User: What surface does this nanobody cover on its target, a DUF1822 domain-containing protein from Oscillatoriales?

Target: MATFARSGARSGDNEDITPGISRGRTIDLGIQLAGNSVALIVHFTQESENKRNILLQVHPGGGKTYLPPDVELIVFDDTGGVFLEARSRSADNWIQLEFRGEPGERFSVKVALGDASIVEDFVI

Starting nanobody: QVQLVESGGGSAQPGGSLRLSCAVSGSTDSIYGAGWFRQAPGKQRELVARIYSGGSYINYADSVKGRFTISRDNGWNTVYLQSNSLKPEDSAVYYCNVESLGGLPGDVDDYWGQGTQVTVSS

Predicted complex (target, then binder):
């Protein structure tokens, strides 16, 4: 899947893990925001039987070394409420947010710059 | 506890090619991304190329698009930079970088090689 999902949530389940390897999954997505490119990197790792760690990062894209300032990374819970947020400053290499949840829980991630934004849906 | 050793640097003529390699040793299970950066004398270190473990996005500097290709083996044991159509302005020390998830929540560990010199004659 080289482009973004247009329906359904992206899964945190780790389908490619071989036996004896750490259980985790990384999804990387290229995002265009009003002429700026960034990459959303989503890490799911198993912390315990019923708890997963989610680490979200926004990295520079479009050939840039640094993020433009004022890139927003926002997590919404399953009620649509803002749960976590971060904002880039000048010369940031990336920004990140981290939280935990149970397999099957849903969340949404918004990446925004000014009036441009994209929202992606995920299942833990 | 990841160690990086670059190789493949050297001298080239304009229009030539070099293949840079970054040998990665130690614990690679938590690596999620790797890249190449370069620094010419008197300039800031700049991105050349970066890839991620998800496999769908590659970030190339505009100055190298269409000429350089970043790749890796399946296990993160080697990260490559195929550098074609070299120009004098590509002369720099090239550094391999890998990033891995750390042991603590939210930690990201950042590893750099020693650098390998690329010199393209004018």
């Amino acid at each position: 899947m080289a482009t973004f999902a247009r329906s359904g949530a992206r899964s945190g389940d780790n389908e490619d893990i071989t036996p004896g390897i750490s259980r985790g999954r990384t999804i990387d997505l290229g995002i265009q925001l009003a002429g700026n490119s960034v990459a959303l990197i989503v890490h799911f790792t198993q912390e315990s039987e019923n708890k997963r760690n989610i680490l979200l990062q926004v990295h520079p894209g479009g050939g840039k070394t640094y993020l433009p300032p004022d890139v927003e990374l926002i997590v919404f819970d399953d009620t649509g409420g803002v749960f976590l947020e971060a904002r880039s400053r000048s010369a940031d290499n990336w920004i990140q947010l981290e939280f935990r949840g149970e397999p099957g829980e849903r969340f949404s991630v918004k990446v925004a710059l000014g009036d441009a934004s994209i929202v992606e849906d995920f299942v833990i | 506890q990841v160690q990086l050793v670059e190789s493949g640097g050297g001298s080239a003529q304009p229009g030539g090619s070099l293949r840079l390699s970054c040998a990665v040793s130690g614990s690679t299970d938590s690596i999620y991304g790797a890249g190449w950066f370069r620094q010419a004398p008197g300039k800031q270190r700049e991105l050349v190329a970066r890839i991620y473990s998800g496999g769908s996005y590659i970030n190339y500097a505009d100055s190298v698009k269409g000429r350089f290709t970043i790749s890796r083996d399946n296990g993160w044991n080697t990260v490559y930079l195929q550098s074609n159509s070299l120009k004098p302005e590509d002369s720099a020390v090239y550094y391999c970088n890998v990033e891995s998830l750390g042991g603590l929540p939210g930690d990201v560990d950042d590893y750099w090689g020693q650098g390998t010199q690329v010199t393209v004659s004018s």

Reply: It covers a face of beta strands bearing target Asp28, Ile41, His43 and His59, along with Trp94 and the loop from Gly61 to Thr65. Numbering is sequential along each chain, without an antibody scheme. All structures and outcomes here come from computation rather than measurement. Each mutant is made from, and compared with, the best so far, the working design.

User: Hypothetically, would Ser53Thr make the nanobody worse at binding or better?

Reply: Neither, by prediction. Serine and threonine at this CDR2 position both only graze target Thr26 and Asp28, so the extra methyl group seems to add little. Ser53 stays.

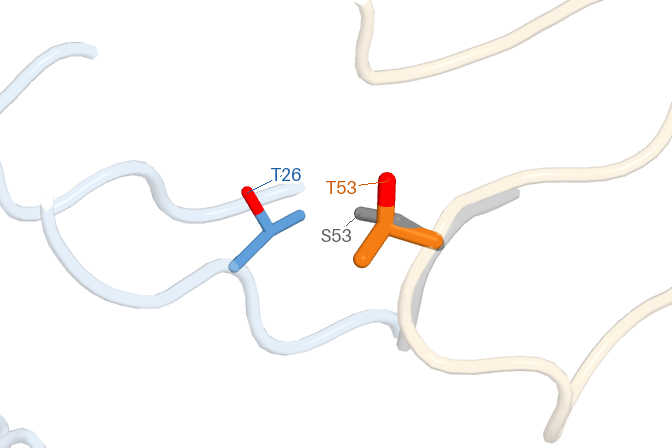
Ser53Thr beside target Thr26, with the old side chain gray, the new one orange and the target blue. Only one of the repeated predictions is pictured each time, with dashes for its possible hydrogen bonds; the description keeps to bonds found in a majority of the models.

User: Does Asn59Trp make it stickier?

Reply: No, it is predicted to be far less sticky. Asn59 in CDR2 hydrogen-bonds to the backbone of target Pro60, Gly62 and Gly63 and rests against Gly61. The mutant has no reliable pose, but a bulky indole probably cannot reproduce the small amide's bonds to this loop.

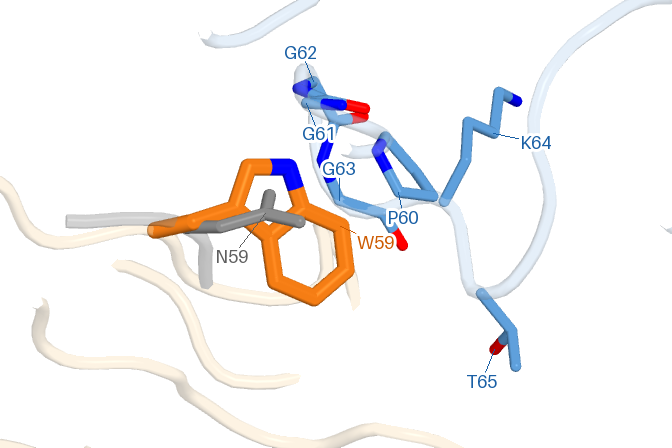
Asn59Trp overlaid on the earlier pose, with target Pro60 through Thr65.

User: Suppose someone swaps in Gly106Arg. Is that an upgrade?

Reply: No, a large predicted downgrade. The backbone of Gly106 in CDR3 hydrogen-bonds to target Gln96 and Glu98. Arginine might seem a good partner for that glutamate, but the mutant cannot be placed with confidence. The close backbone approach may depend on glycine's size or flexibility.

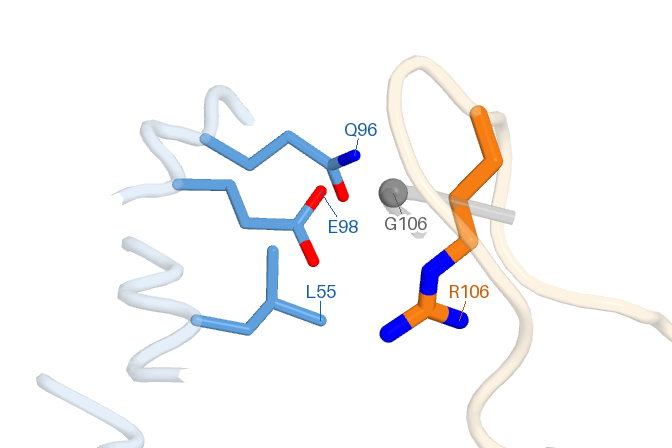
Gly106Arg overlaid on the earlier pose, with target Leu55, Gln96 and Glu98.

User: Would Tyr52Arg make binding worse or better?

Reply: Far worse, as modelled. Tyr52 in CDR2 lies against target Asp28, Ile41 and His59, and hydrogen-bonds to that histidine. No dependable pose emerges with arginine. A flexible, charged chain is presumably a poor substitute for the flat ring and its hydroxyl, even near an aspartate.

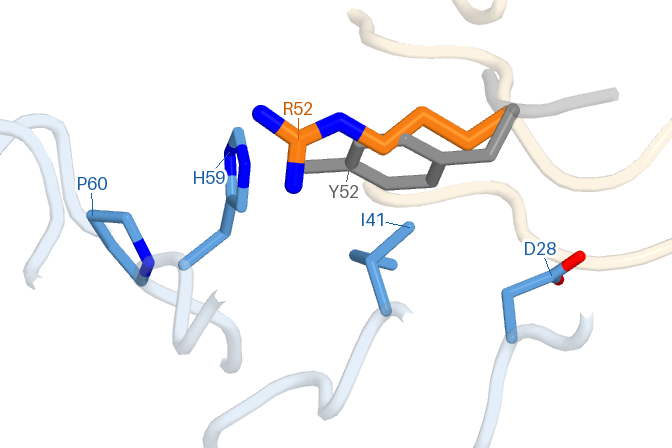
Tyr52Arg overlaid on the earlier pose, with target Asp28, Ile41 and His59.

User: Is the nanobody stickier with Gly54Leu?

Reply: No, it is expected to be much less sticky. Gly54 in CDR2 makes a backbone hydrogen bond to target Asp28. The mutant's placement is uncertain, though leucine may crowd the target or distort the turn. The starting sequence is still the working design.

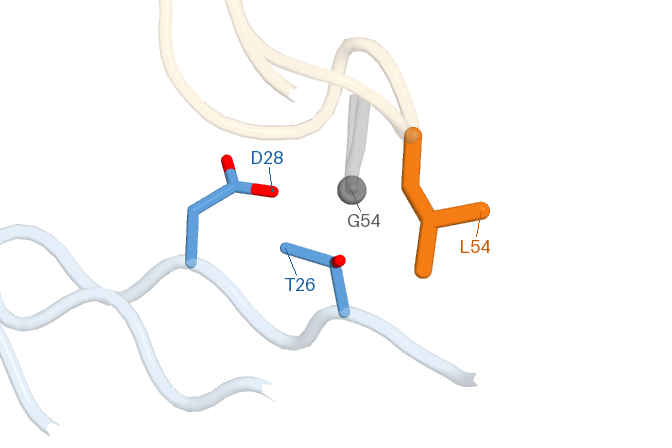
Gly54Leu overlaid on the earlier pose, with target Thr26 and Asp28.

User: Would swapping in Asp110Glu be an upgrade?

Reply: Yes, a predicted upgrade. Asp110 in CDR3 has no consistent contact with the target, whereas glutamate lies against target Trp94. The charge is unchanged, so the additional methylene probably supplies the reach to meet the indole. Glu110 joins the working design.

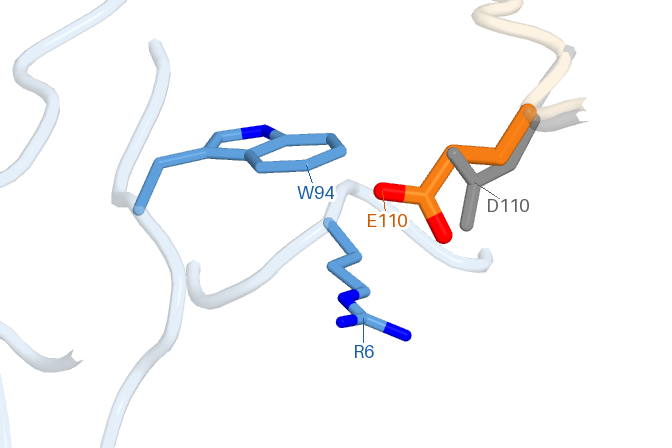
Asp110Glu, with the old binder overlaid on the new pose, near target Arg6 and Trp94.

User: Hypothetically, is binding worse or better with Ser53Ala?

Reply: Better, by prediction. Where serine only brushes target Thr26 and Asp28, alanine settles against Thr26, and binder Arg50 gains a hydrogen bond to target His59. Since threonine makes no real difference, this spot may prefer a small side chain without a hydroxyl to desolvate. Ala53 is kept.

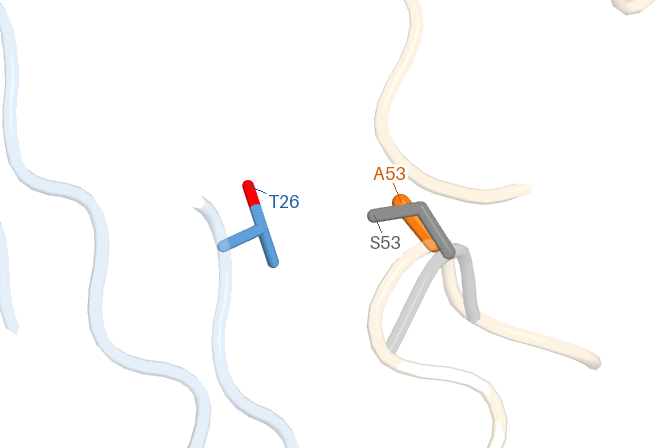
Ser53Ala beside target Thr26.

User: Does Arg50Met make it stickier?

Reply: Yes, stickier in the prediction. This CDR2 position gives up its hydrogen bond to target His59, and methionine makes no lasting target contact, so the contacts do not explain the gain. One possibility is that partly burying arginine's charge costs more than the bond repays. Met50 carries forward.

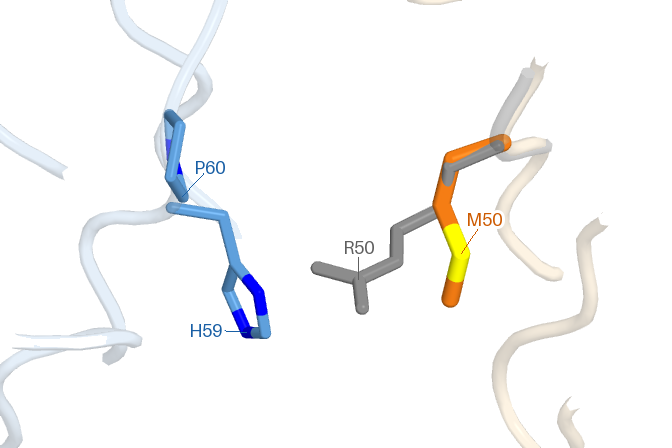
Arg50Met beside target His59 and Pro60.

User: Suppose Tyr52Phe goes in. Is that an upgrade?

Reply: No, a steep computed downgrade. Without the hydroxyl, the hydrogen bond to target His59 disappears, and the ring trades Asp28 and Ile41 for Gln57 and Trp94 while still touching His59. The pose shifts: binder Gly54 loses its bond to target Asp28, binder Ser56 its packing there, and binder Tyr57 its contact with target Gly61. Together with the arginine result, this suggests that ring and hydroxyl jointly position CDR2.

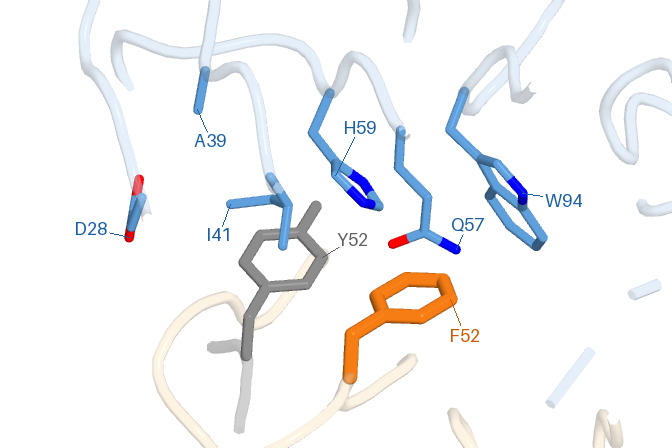
Tyr52Phe among target Asp28, Ile41, Gln57, His59 and Trp94.

User: Would Tyr57Phe leave binding worse or better?

Reply: Worse, as modelled. This CDR2 residue keeps its backbone bond to target Asp28 and its contacts with Gly30, Ala39 and Gly61, and now also leans on Asp28. However, its hydrogen bond to the target's Gly62 backbone is gone, a likely cause of the decline. Nearby, binder Gly54 loses its bond to Asp28, while binder Ser56 switches from packing to additional hydrogen bonding there. Tyr57 stays.

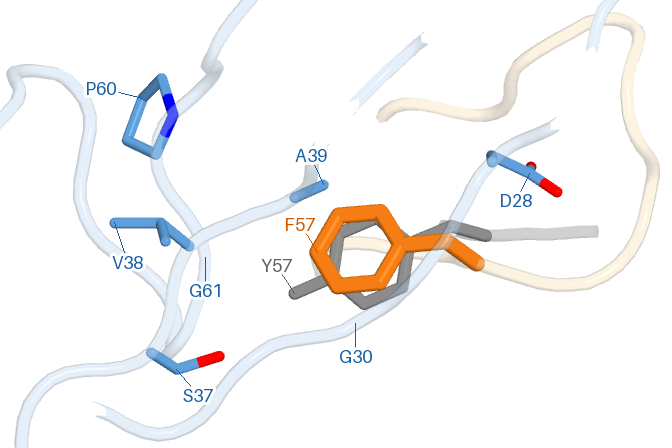
Tyr57Phe among target Asp28, Gly30, Ala39 and Gly61.

User: Do Leu101Phe and Glu110Leu together make it stickier?

Reply: No, the pair is predicted to be far less sticky. In CDR3, Phe101 keeps the contact with target His43 and adds Leu55, while Leu110 still meets target Trp94. Binder Tyr32 loses its contact with His43. The larger ring may displace that tyrosine, or the lost charge may matter, but neither substitution is tested alone. Both are dropped.

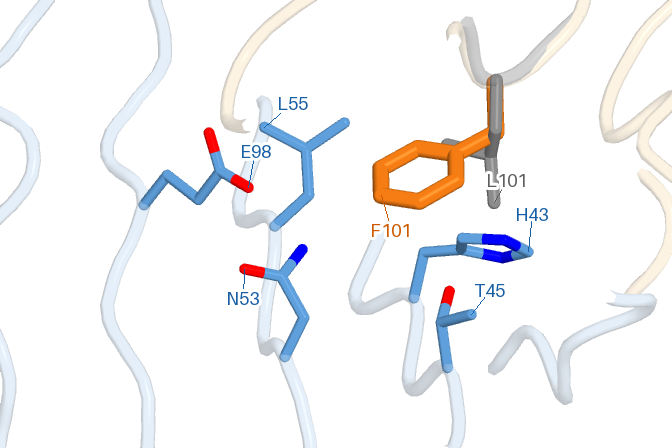
Leu101Phe, with the old binder overlaid on the new pose, near target His43, Thr45 and Leu55.

User: Suppose someone swaps in Asn59Gly. Is that an upgrade?

Reply: No, a large downgrade in predicted binding. In the working design, Asn59 bonds to the backbone of target Pro60, Gly62, Gly63 and also Lys64. Glycine has no side chain to do this, and the mutant finds no convincing pose. With tryptophan also faring badly, the amide's fit appears to be what counts.

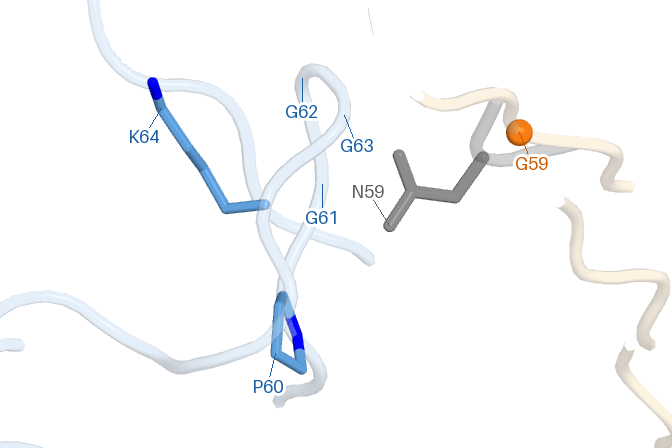
Asn59Gly overlaid on the earlier pose, with target Pro60 through Lys64.

User: Hypothetically, would Tyr32Leu with Glu99Leu make binding worse or better?

Reply: Better, by prediction. In CDR1, Leu32 keeps tyrosine's contact with target His43 but gives up both packing and a hydrogen bond at Gln57. In CDR3, Glu99 only skims target His59 and Trp94, whereas Leu99 sits against Trp94. A nonpolar side chain plausibly suits the indole, though the credit cannot be divided between the substitutions. Both enter the working design.

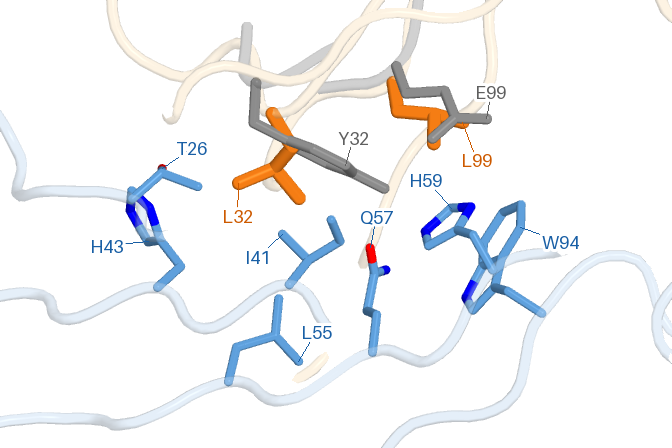
Tyr32Leu and Glu99Leu among target His43, Gln57, His59 and Trp94.

User: Does Tyr57Met make it stickier?

Reply: No, it is modelled as less sticky. Methionine keeps the backbone bond to target Asp28 and lies along Asp28, Leu29, Gly30 and Ala39, but loses the Gly61 contact and Gly62 hydrogen bond. Binder Leu47 also parts from target Lys64, and binder Ser56 again trades packing for hydrogen bonds at Asp28. Like phenylalanine, methionine lacks the hydroxyl that seems to secure the target loop.

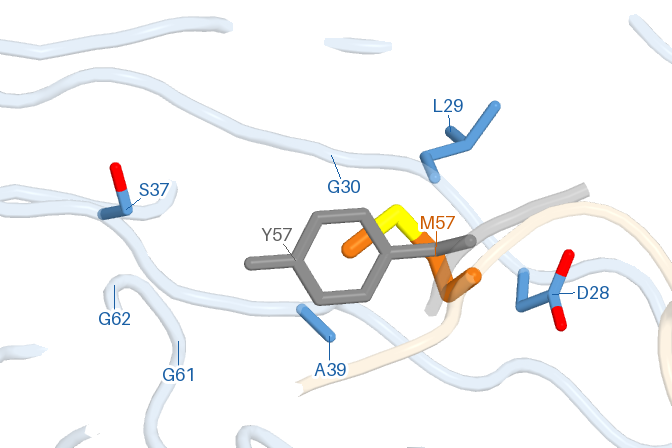
Tyr57Met among target Asp28, Leu29, Gly30, Ala39, Gly61 and Gly62.

User: Would swapping in Ser30Asp be an upgrade?

Reply: No, the prediction is more of a wash. Ser30 in CDR1 has only glancing contact with target Arg23, and aspartate merely brushes Ser22 and Arg23. Opposite charges probably gain little in so loose an encounter. Ser30 stays.

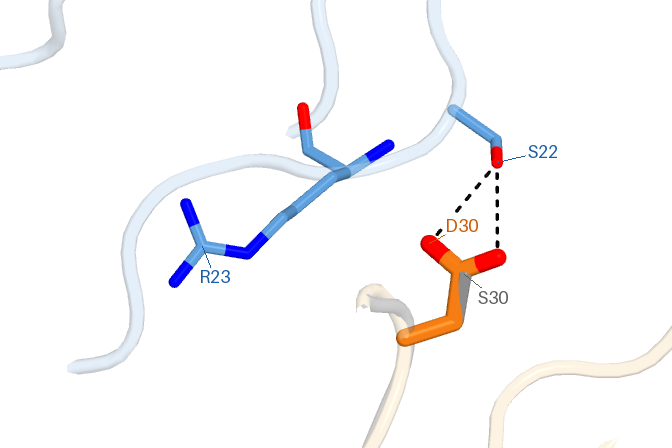
Ser30Asp beside target Ser22 and Arg23.

User: Would Gly55Glu make binding worse or better?

Reply: Worse, as computed. The backbone bond from this CDR2 position to target Asp28 survives, so the contacts offer no explanation. Glutamate may repel the aspartate or strain a turn suited to glycine. The working design keeps Gly55.

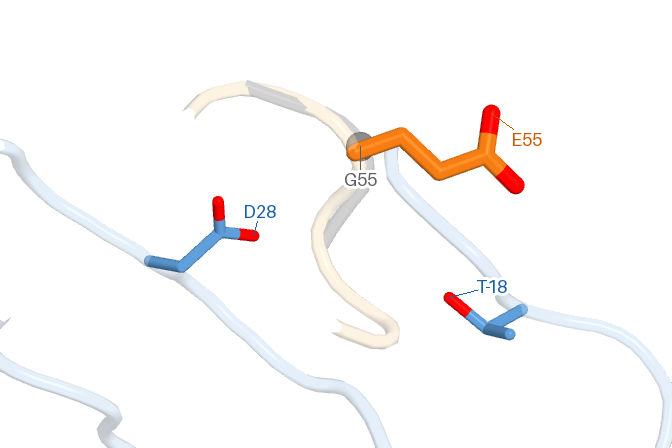
Gly55Glu beside target Thr18 and Asp28.

User: Which design comes out best overall?

Reply: The one carrying Tyr32Leu, Arg50Met, Ser53Ala, Glu99Leu and Asp110Glu. It is predicted to bind far better than the start, and its interface is modelled with confidence.

Final nanobody: QVQLVESGGGSAQPGGSLRLSCAVSGSTDSILGAGWFRQAPGKQRELVAMIYAGGSYINYADSVKGRFTISRDNGWNTVYLQSNSLKPEDSAVYYCNVLSLGGLPGDVDEYWGQGTQVTVSS

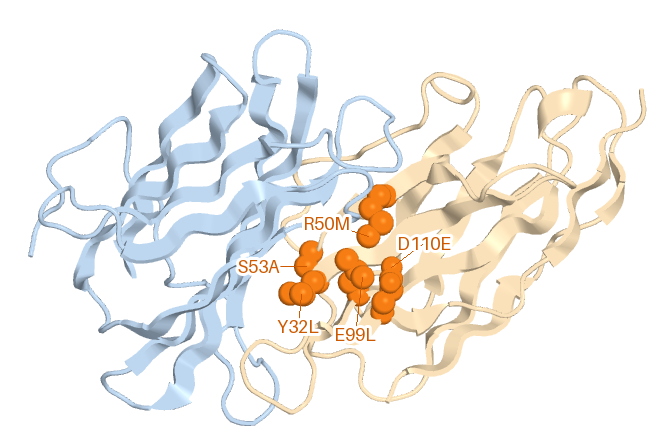
The final complex, with the target pale blue, the binder pale orange and the substituted side chains as orange spheres.

User: What does this target want from a binder?

Reply: The predictions favor a precisely fitted CDR2. The binder's backbone from Gly54 through Tyr57 hydrogen-bonds to target Asp28, and glycine is preferred at 54 and 55. Binder Tyr52 and Tyr57 supply rings for packing and hydroxyls for target His59 and Gly62, respectively. Binder Asn59 offers a small amide to the backbone of the target's glycine-rich loop, while framework Leu47 covers target Gly63 through Thr65.

Around that core, they favor modest side chains that pack: binder Ala53 against target Thr26, binder Leu32 and Leu101 against target His43, and binder Leu99, Val108 and Glu110 against target Trp94. The leucines at 32 and 99 are supported only as a pair. Methionine is preferred to arginine at binder position 50, and glycine at 106, where the backbone meets target Gln96 and Glu98.

They argue against replacing binder Tyr52, Tyr57 or Asn59, putting bulky or charged residues at Gly54, Gly55 or Gly106, and combining Leu101Phe with Glu110Leu. Adding a charge near an opposite one on the target brings no predicted gain at binder positions 30, 52 or 106.